# Side-chain changes in a minibinder against a DUF2007 domain-containing protein

The target was a DUF2007 domain-containing protein from a Thermoleophilaceae bacterium, and the sequence used may represent one domain of it.

Target sequence: MALFGRGRPRPPGPGDLHVGDFRFDDWETVADFADLQTAQAFAGQLTHLGIENALVADHELDRFGRGEIFLRVPGESYGDATVALDGLD

Starting binder, 92 residues: QKFELSEEQKRKLYYILKQNPKLFFYAMLNKVRKRLGRSRALSDEVYERMKKAFRRFYREVEREVRGEEDEEIAKELINEFYNELLEIVENA

The target site combined a largely uncharged patch (F33, A34, Q37, T38, A41, F42, Q45 and L88) with the acidic residues D32, D86 and D89 and the basic R66. Helix 2 of the binder lay across the patch, helix 1 met the target's C-terminal loop, and helix 3 and the loop before it reached R66.

All structures and outcomes described here were computed, and none rests on a binding measurement. Each step altered the parent sequence, meaning the best design up to that point, and was compared with it.

## Step 1: Y47M

Y47M, in binder helix 3, was predicted to be tolerated, with no gain. The tyrosine had hydrogen-bonded to target Q37, whereas methionine made no consistent contact. Binder K12 meanwhile gained a hydrogen bond to the backbone of target D86. The bond to Q37 appeared dispensable, and the parent sequence was kept.

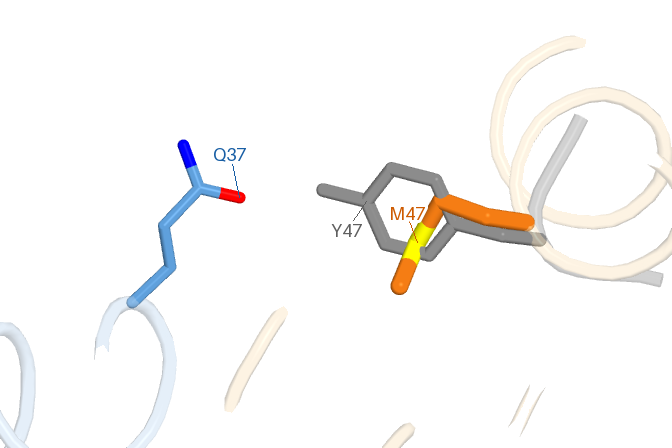
Y47M beside target Q37, with the old side chain in gray, the new one in orange and target residues in blue. These views use one predicted model apiece and draw its polar contacts as dashes; a bond that most other predictions lack is treated as absent in the text.

## Step 2: K51E

With K51E in helix 3, the design scored above the parent sequence and replaced it. Neither lysine nor glutamate made a lasting contact with the target, and binder R33 lost its hydrogen bond and salt bridge to target D32 and its packing against F33. These contacts did not explain the improvement.

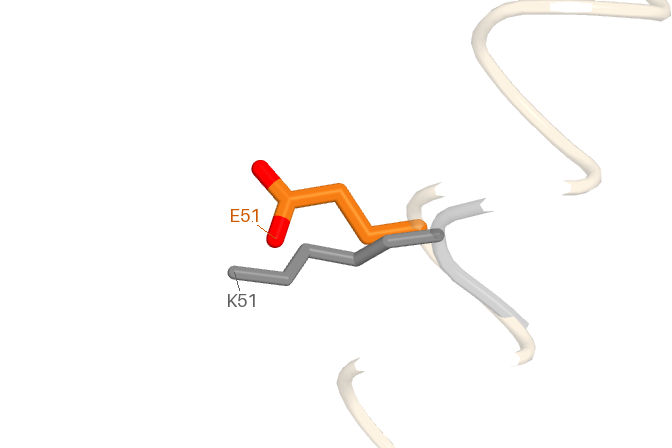
K51E, with no target residue near enough to be drawn.

## Step 3: L23I

The helix 2 change L23I was predicted to be severely damaging and was discarded. Leucine had nestled against target A41, F42, Q45 and L88; with isoleucine, the binder could not be placed reliably. The two side chains are equally large and nonpolar, but isoleucine branches next to the backbone, so this position probably depended on shape.

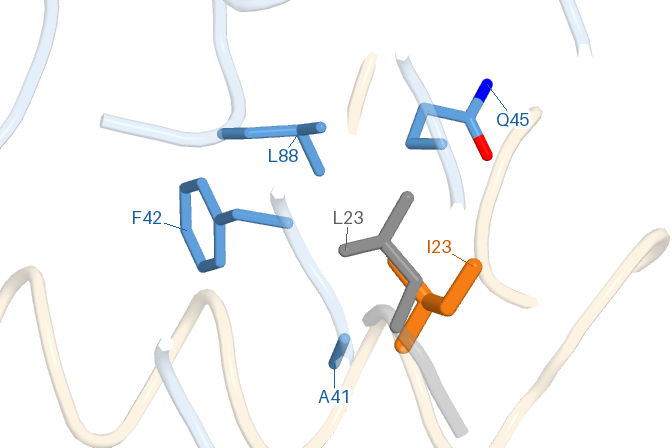
L23I with target A41, F42, Q45 and L88.

## Step 4: Y26E+A41Q

Y26E+A41Q, in helix 2 and the following loop, scored far below the parent sequence and was dropped. Binder Y26 had hydrogen-bonded to target Q37 and covered Q37, T38 and A41, while the binder's own A41 had rested against target A34 and R66. The variant gave no dependable model of the complex. Loss of the aromatic ring or crowding at the loop could each have been responsible.

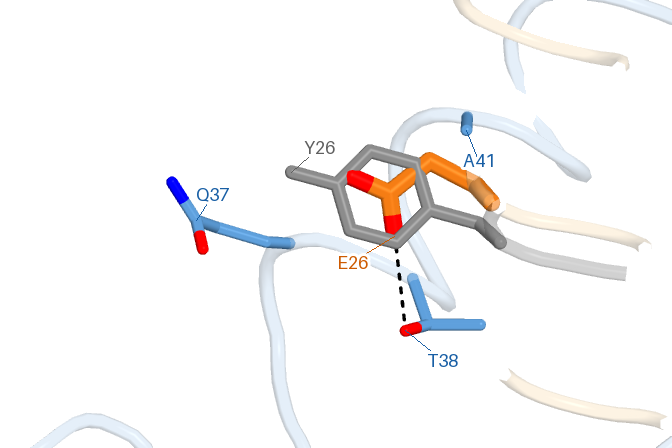
Y26E with target Q37, T38 and A41.

## Step 5: S43D

S43D, in the binder loop, was computed to be neutral and was not retained. Serine had made no regular contact, and aspartate only grazed target R66. Despite their opposite charges, the two formed no salt bridge; binder D44 already provided one to that arginine.

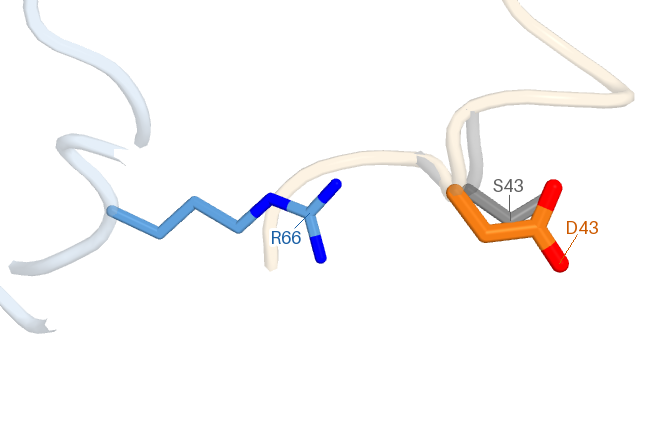
S43D near target R66, with the old binder superimposed on the new pose.

## Step 6: L42F

The design carrying the loop change L42F was expected to be a stronger binder and became the parent sequence. Both leucine and phenylalanine merely brushed target R66. Elsewhere, binder R33 recovered its hydrogen bond and salt bridge to target D32 and its packing against F33. The larger ring may have helped indirectly by settling the loop, since it added no contact of its own.

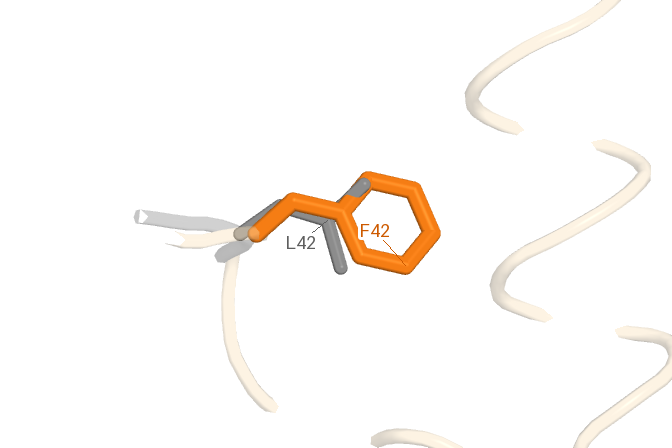
L42F, with no target residue within drawing range.

## Step 7: A41G

A41G, in the same loop, was computed to be unfavorable and was rejected. The alanine methyl group had fitted against target A34 and R66, while glycine kept only a faint contact with A34. Removing the methyl probably left a small gap and may also have made the loop more flexible.

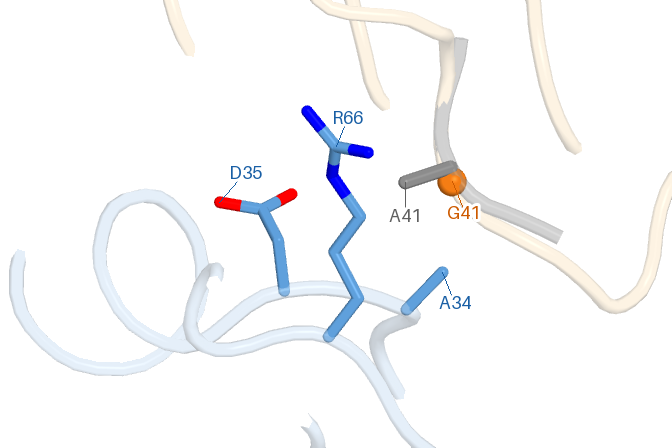
A41G with target A34, D35 and R66.

## Step 8: N30V

After N30V in helix 2, the design was expected to be a weaker binder, so asparagine stayed. It had hydrogen-bonded to target D89 and the D32 backbone and had lain against F33 and T38. Valine made only packing contacts, with F33, F42 and D89. Three neighboring interactions also disappeared: binder K12 packing on target D86, binder R33 packing on F33, and the hydrogen bond from binder K34 to the D32 backbone. A wholly nonpolar, β-branched residue may have been ill suited to a helical position beside two aspartates.

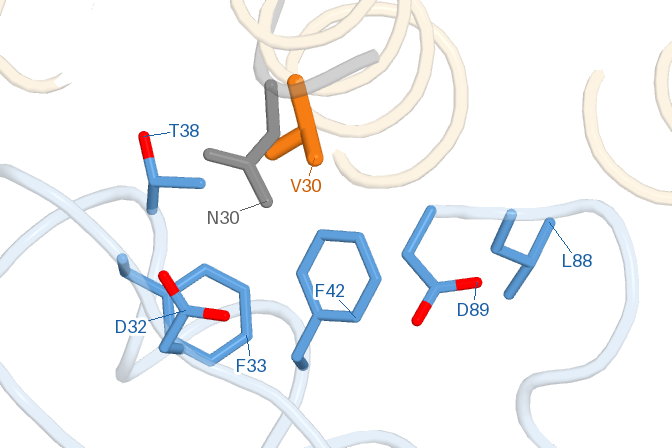
N30V among target D32, F33, T38, F42, L88 and D89.

## Step 9: A41E

Placing glutamate in the binder loop, A41E, was computed to be highly unfavorable, and the change was discarded. Alanine had packed against target A34 and R66, but the variant had no credible docked arrangement. Although glutamate could in principle pair with R66, the space was probably too small for it. Together with the glycine result, this suggested a close fit around a methyl group.

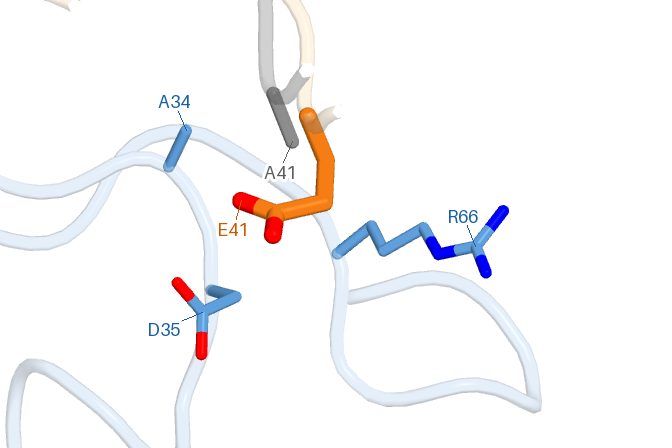
A41E with target A34, D35 and R66.

## Step 10: K31H+A41R

K31H+A41R, in helix 2 and the loop, was predicted to be very damaging and was not kept. Binder K31 had donated a hydrogen bond to the backbone of target G87, and binder A41 had packed against A34 and R66. No reliable complex emerged for the variant. Arginine was a long residue in an apparently tight space, next to another positive charge, but its effect could not be separated from that of K31H.

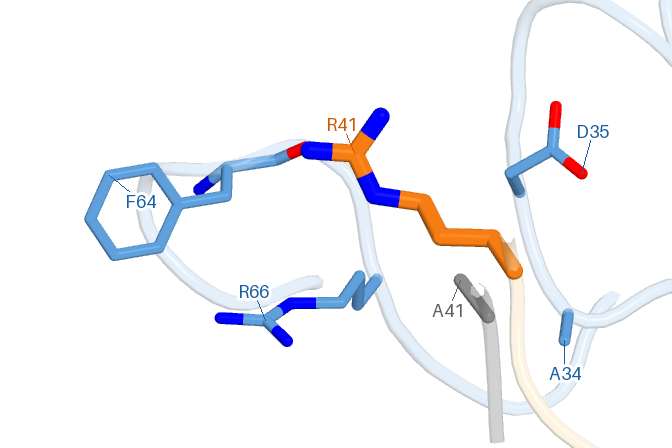
A41R with target A34, D35, F64 and R66.

## Step 11: K12R

In helix 1, K12R was predicted to be advantageous and was carried forward. Lysine had packed against target D86 and formed a salt bridge with it. Arginine instead hydrogen-bonded to the backbone of A84 and D86 and lay against G87, while binder Q19 gained a hydrogen bond to target Q45. A guanidinium group can donate to several carbonyls at once, which plausibly suited the exposed backbone where the target's helix gave way to a loop.

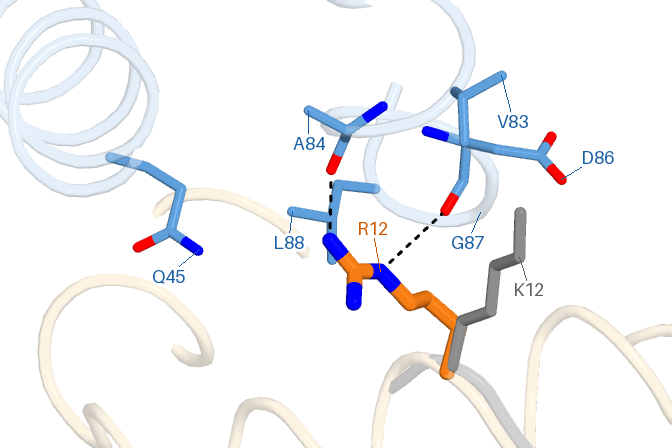
K12R with target Q45, V83, A84, D86, G87 and L88.

## Step 12: N30H+D44E

N30H+D44E, in helices 2 and 3, scored about level with the parent sequence, which was kept. Histidine exchanged the asparagine's hydrogen bond to the target D32 backbone and its contact with T38 for packing against F42 and D89, while still touching F33. Glutamate preserved the salt bridge to target R66 and also packed against F64 and R66. Hydrogen bonds from binder Q19 to target Q45 and from binder K34 to the D32 backbone were lost, as was a close approach of like charges between binder E8 and target D86. Gains and losses may have canceled.

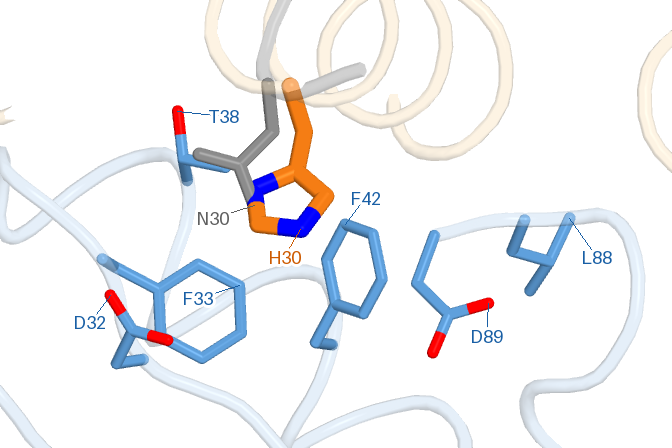
N30H with target D32, F33, T38, F42, L88 and D89.

## Step 13: E8R+Q9E

The helix 1 pair E8R+Q9E was computed to be favorable and entered the parent sequence. Binder E8 had held a negative charge near target D86, whereas arginine packed against that aspartate and formed a salt bridge. Position 9 only skimmed target G87, before and after. Binder R12 and K31 both gained packing against target L88, and Q19 lost its bond to Q45. Turning repulsion into attraction was a plausible explanation, although neither change was tested alone.

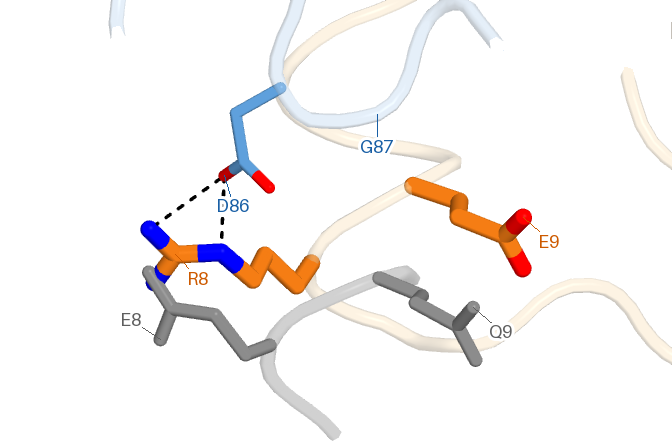
E8R+Q9E with target D86 and G87.

## Step 14: N30H+D44E

Applied to the updated parent sequence, N30H+D44E was again predicted to be tolerated without benefit and was not adopted. Histidine packed against target F33, F42 and D89, replacing the asparagine's hydrogen bonds to D32 and D89 and its contact with T38. E44 kept the salt bridge to target R66. Binder K34 lost its backbone hydrogen bond and packing with D32 and its salt bridge to D89, which may have offset the new packing.

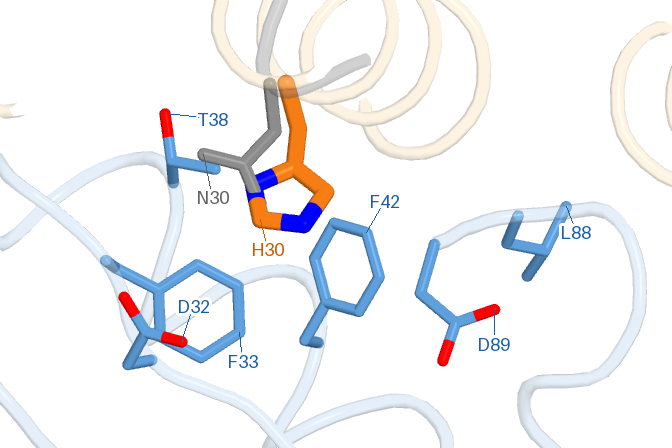
N30H surrounded by target D32, F33, T38, F42, L88 and D89.

## Step 15: A27L

With A27L in helix 2, the design was expected to be a much weaker binder and was set aside. Leucine touched the same target residues as alanine, F42 and L88. However, binder I16 and K31 lost their packing against L88, and R12 lost its packing against G87 while gaining a hydrogen bond to the V83 backbone. The extra bulk probably displaced the target's C-terminal loop from its other partners.

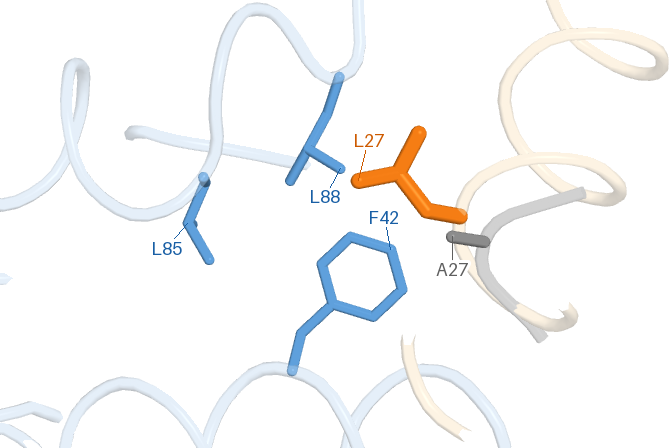
A27L with target F42, L85 and L88.

## Step 16: K22V

K22V, in helix 2, scored much the same as the parent sequence and was not retained. Lysine had no persistent target contact, while valine packed against F4 near the target's N terminus. That segment is rich in glycine and proline and may be too mobile for such a contact to matter.

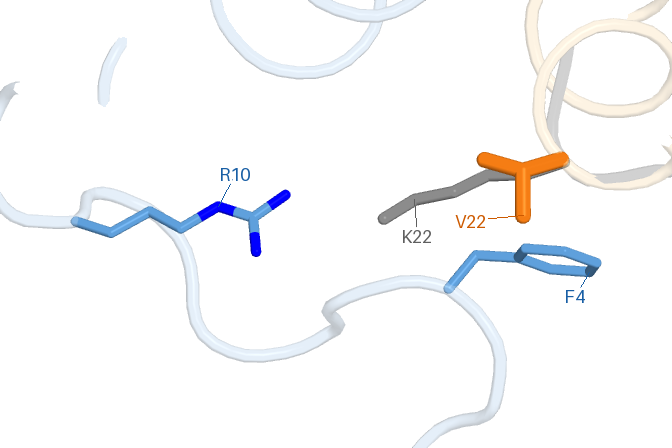
K22V with target F4 and R10.

## Step 17: N30H

On its own, N30H was computed to be neutral, leaving the parent sequence unchanged. Histidine again traded hydrogen bonds to target D32 and D89 and contact with T38 for packing against F33, F42 and D89, and binder K34 lost the same interactions as in step 14. Valine had made similar contacts yet scored worse, so the missing hydrogen bonds alone did not explain its penalty. Histidine's polarity or lack of β-branching may have made the difference.

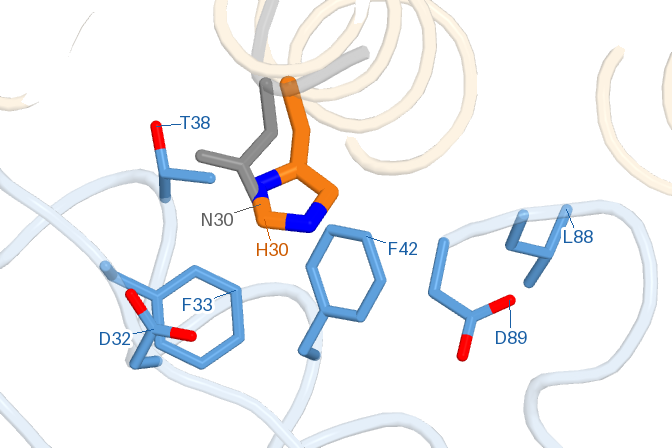
N30H alone, with target D32, F33, T38, F42, L88 and D89.

## The final design: E8R+Q9E+K12R+L42F+K51E

The best design was the one obtained in step 13. It scored far above the starting binder, and its interface was predicted with confidence.

Final sequence: QKFELSEREKRRLYYILKQNPKLFFYAMLNKVRKRLGRSRAFSDEVYERMEKAFRRFYREVEREVRGEEDEEIAKELINEFYNELLEIVENA

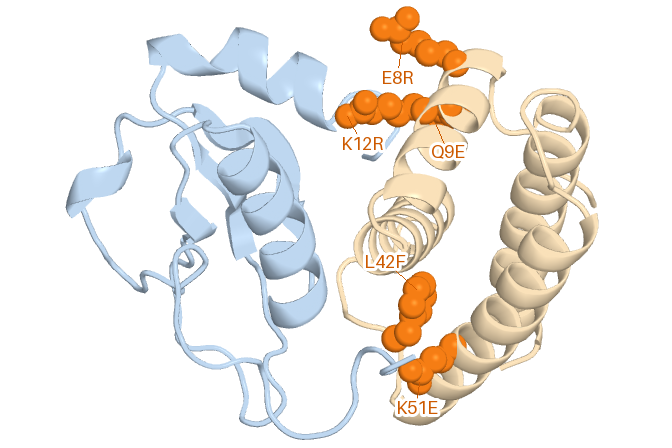
The final complex, with the target in pale blue, the binder in pale orange and side chains that differ from the start as orange spheres.

## What the predictions favored at this target

Binder helix 2 carried the center of the interface, where the predictions favored a precise fit: leucine at 23 against target A41, F42 and Q45, and alanine at 27 against F42 and L88. Binder Y26 covered target Q37, T38 and A41, though its role was never tested alone, and binder I16 helped enclose L88. In the loop, position 41 did best with alanine against target A34 and R66.

Around this center, the predictions favored positive charges and hydrogen-bond donors facing the target's aspartates and exposed backbone. Binder R8 paired with D86, R12 with the A84 and D86 backbone, K31 with the G87 backbone, R33 with D32, and K34 with D32 and D89. Position 30 accepted polar asparagine or histidine, and either acidic residue at 44 paired with target R66. Binder Y47, finally hydrogen-bonded to target D35, had been replaceable in the starting design. F42 and E51 of the binder helped for reasons that direct contacts did not reveal.

The predictions argued against isoleucine at binder position 23, added bulk at 27, valine at 30, and either glycine or a long side chain at 41. An acidic residue facing target D86 was probably also best avoided.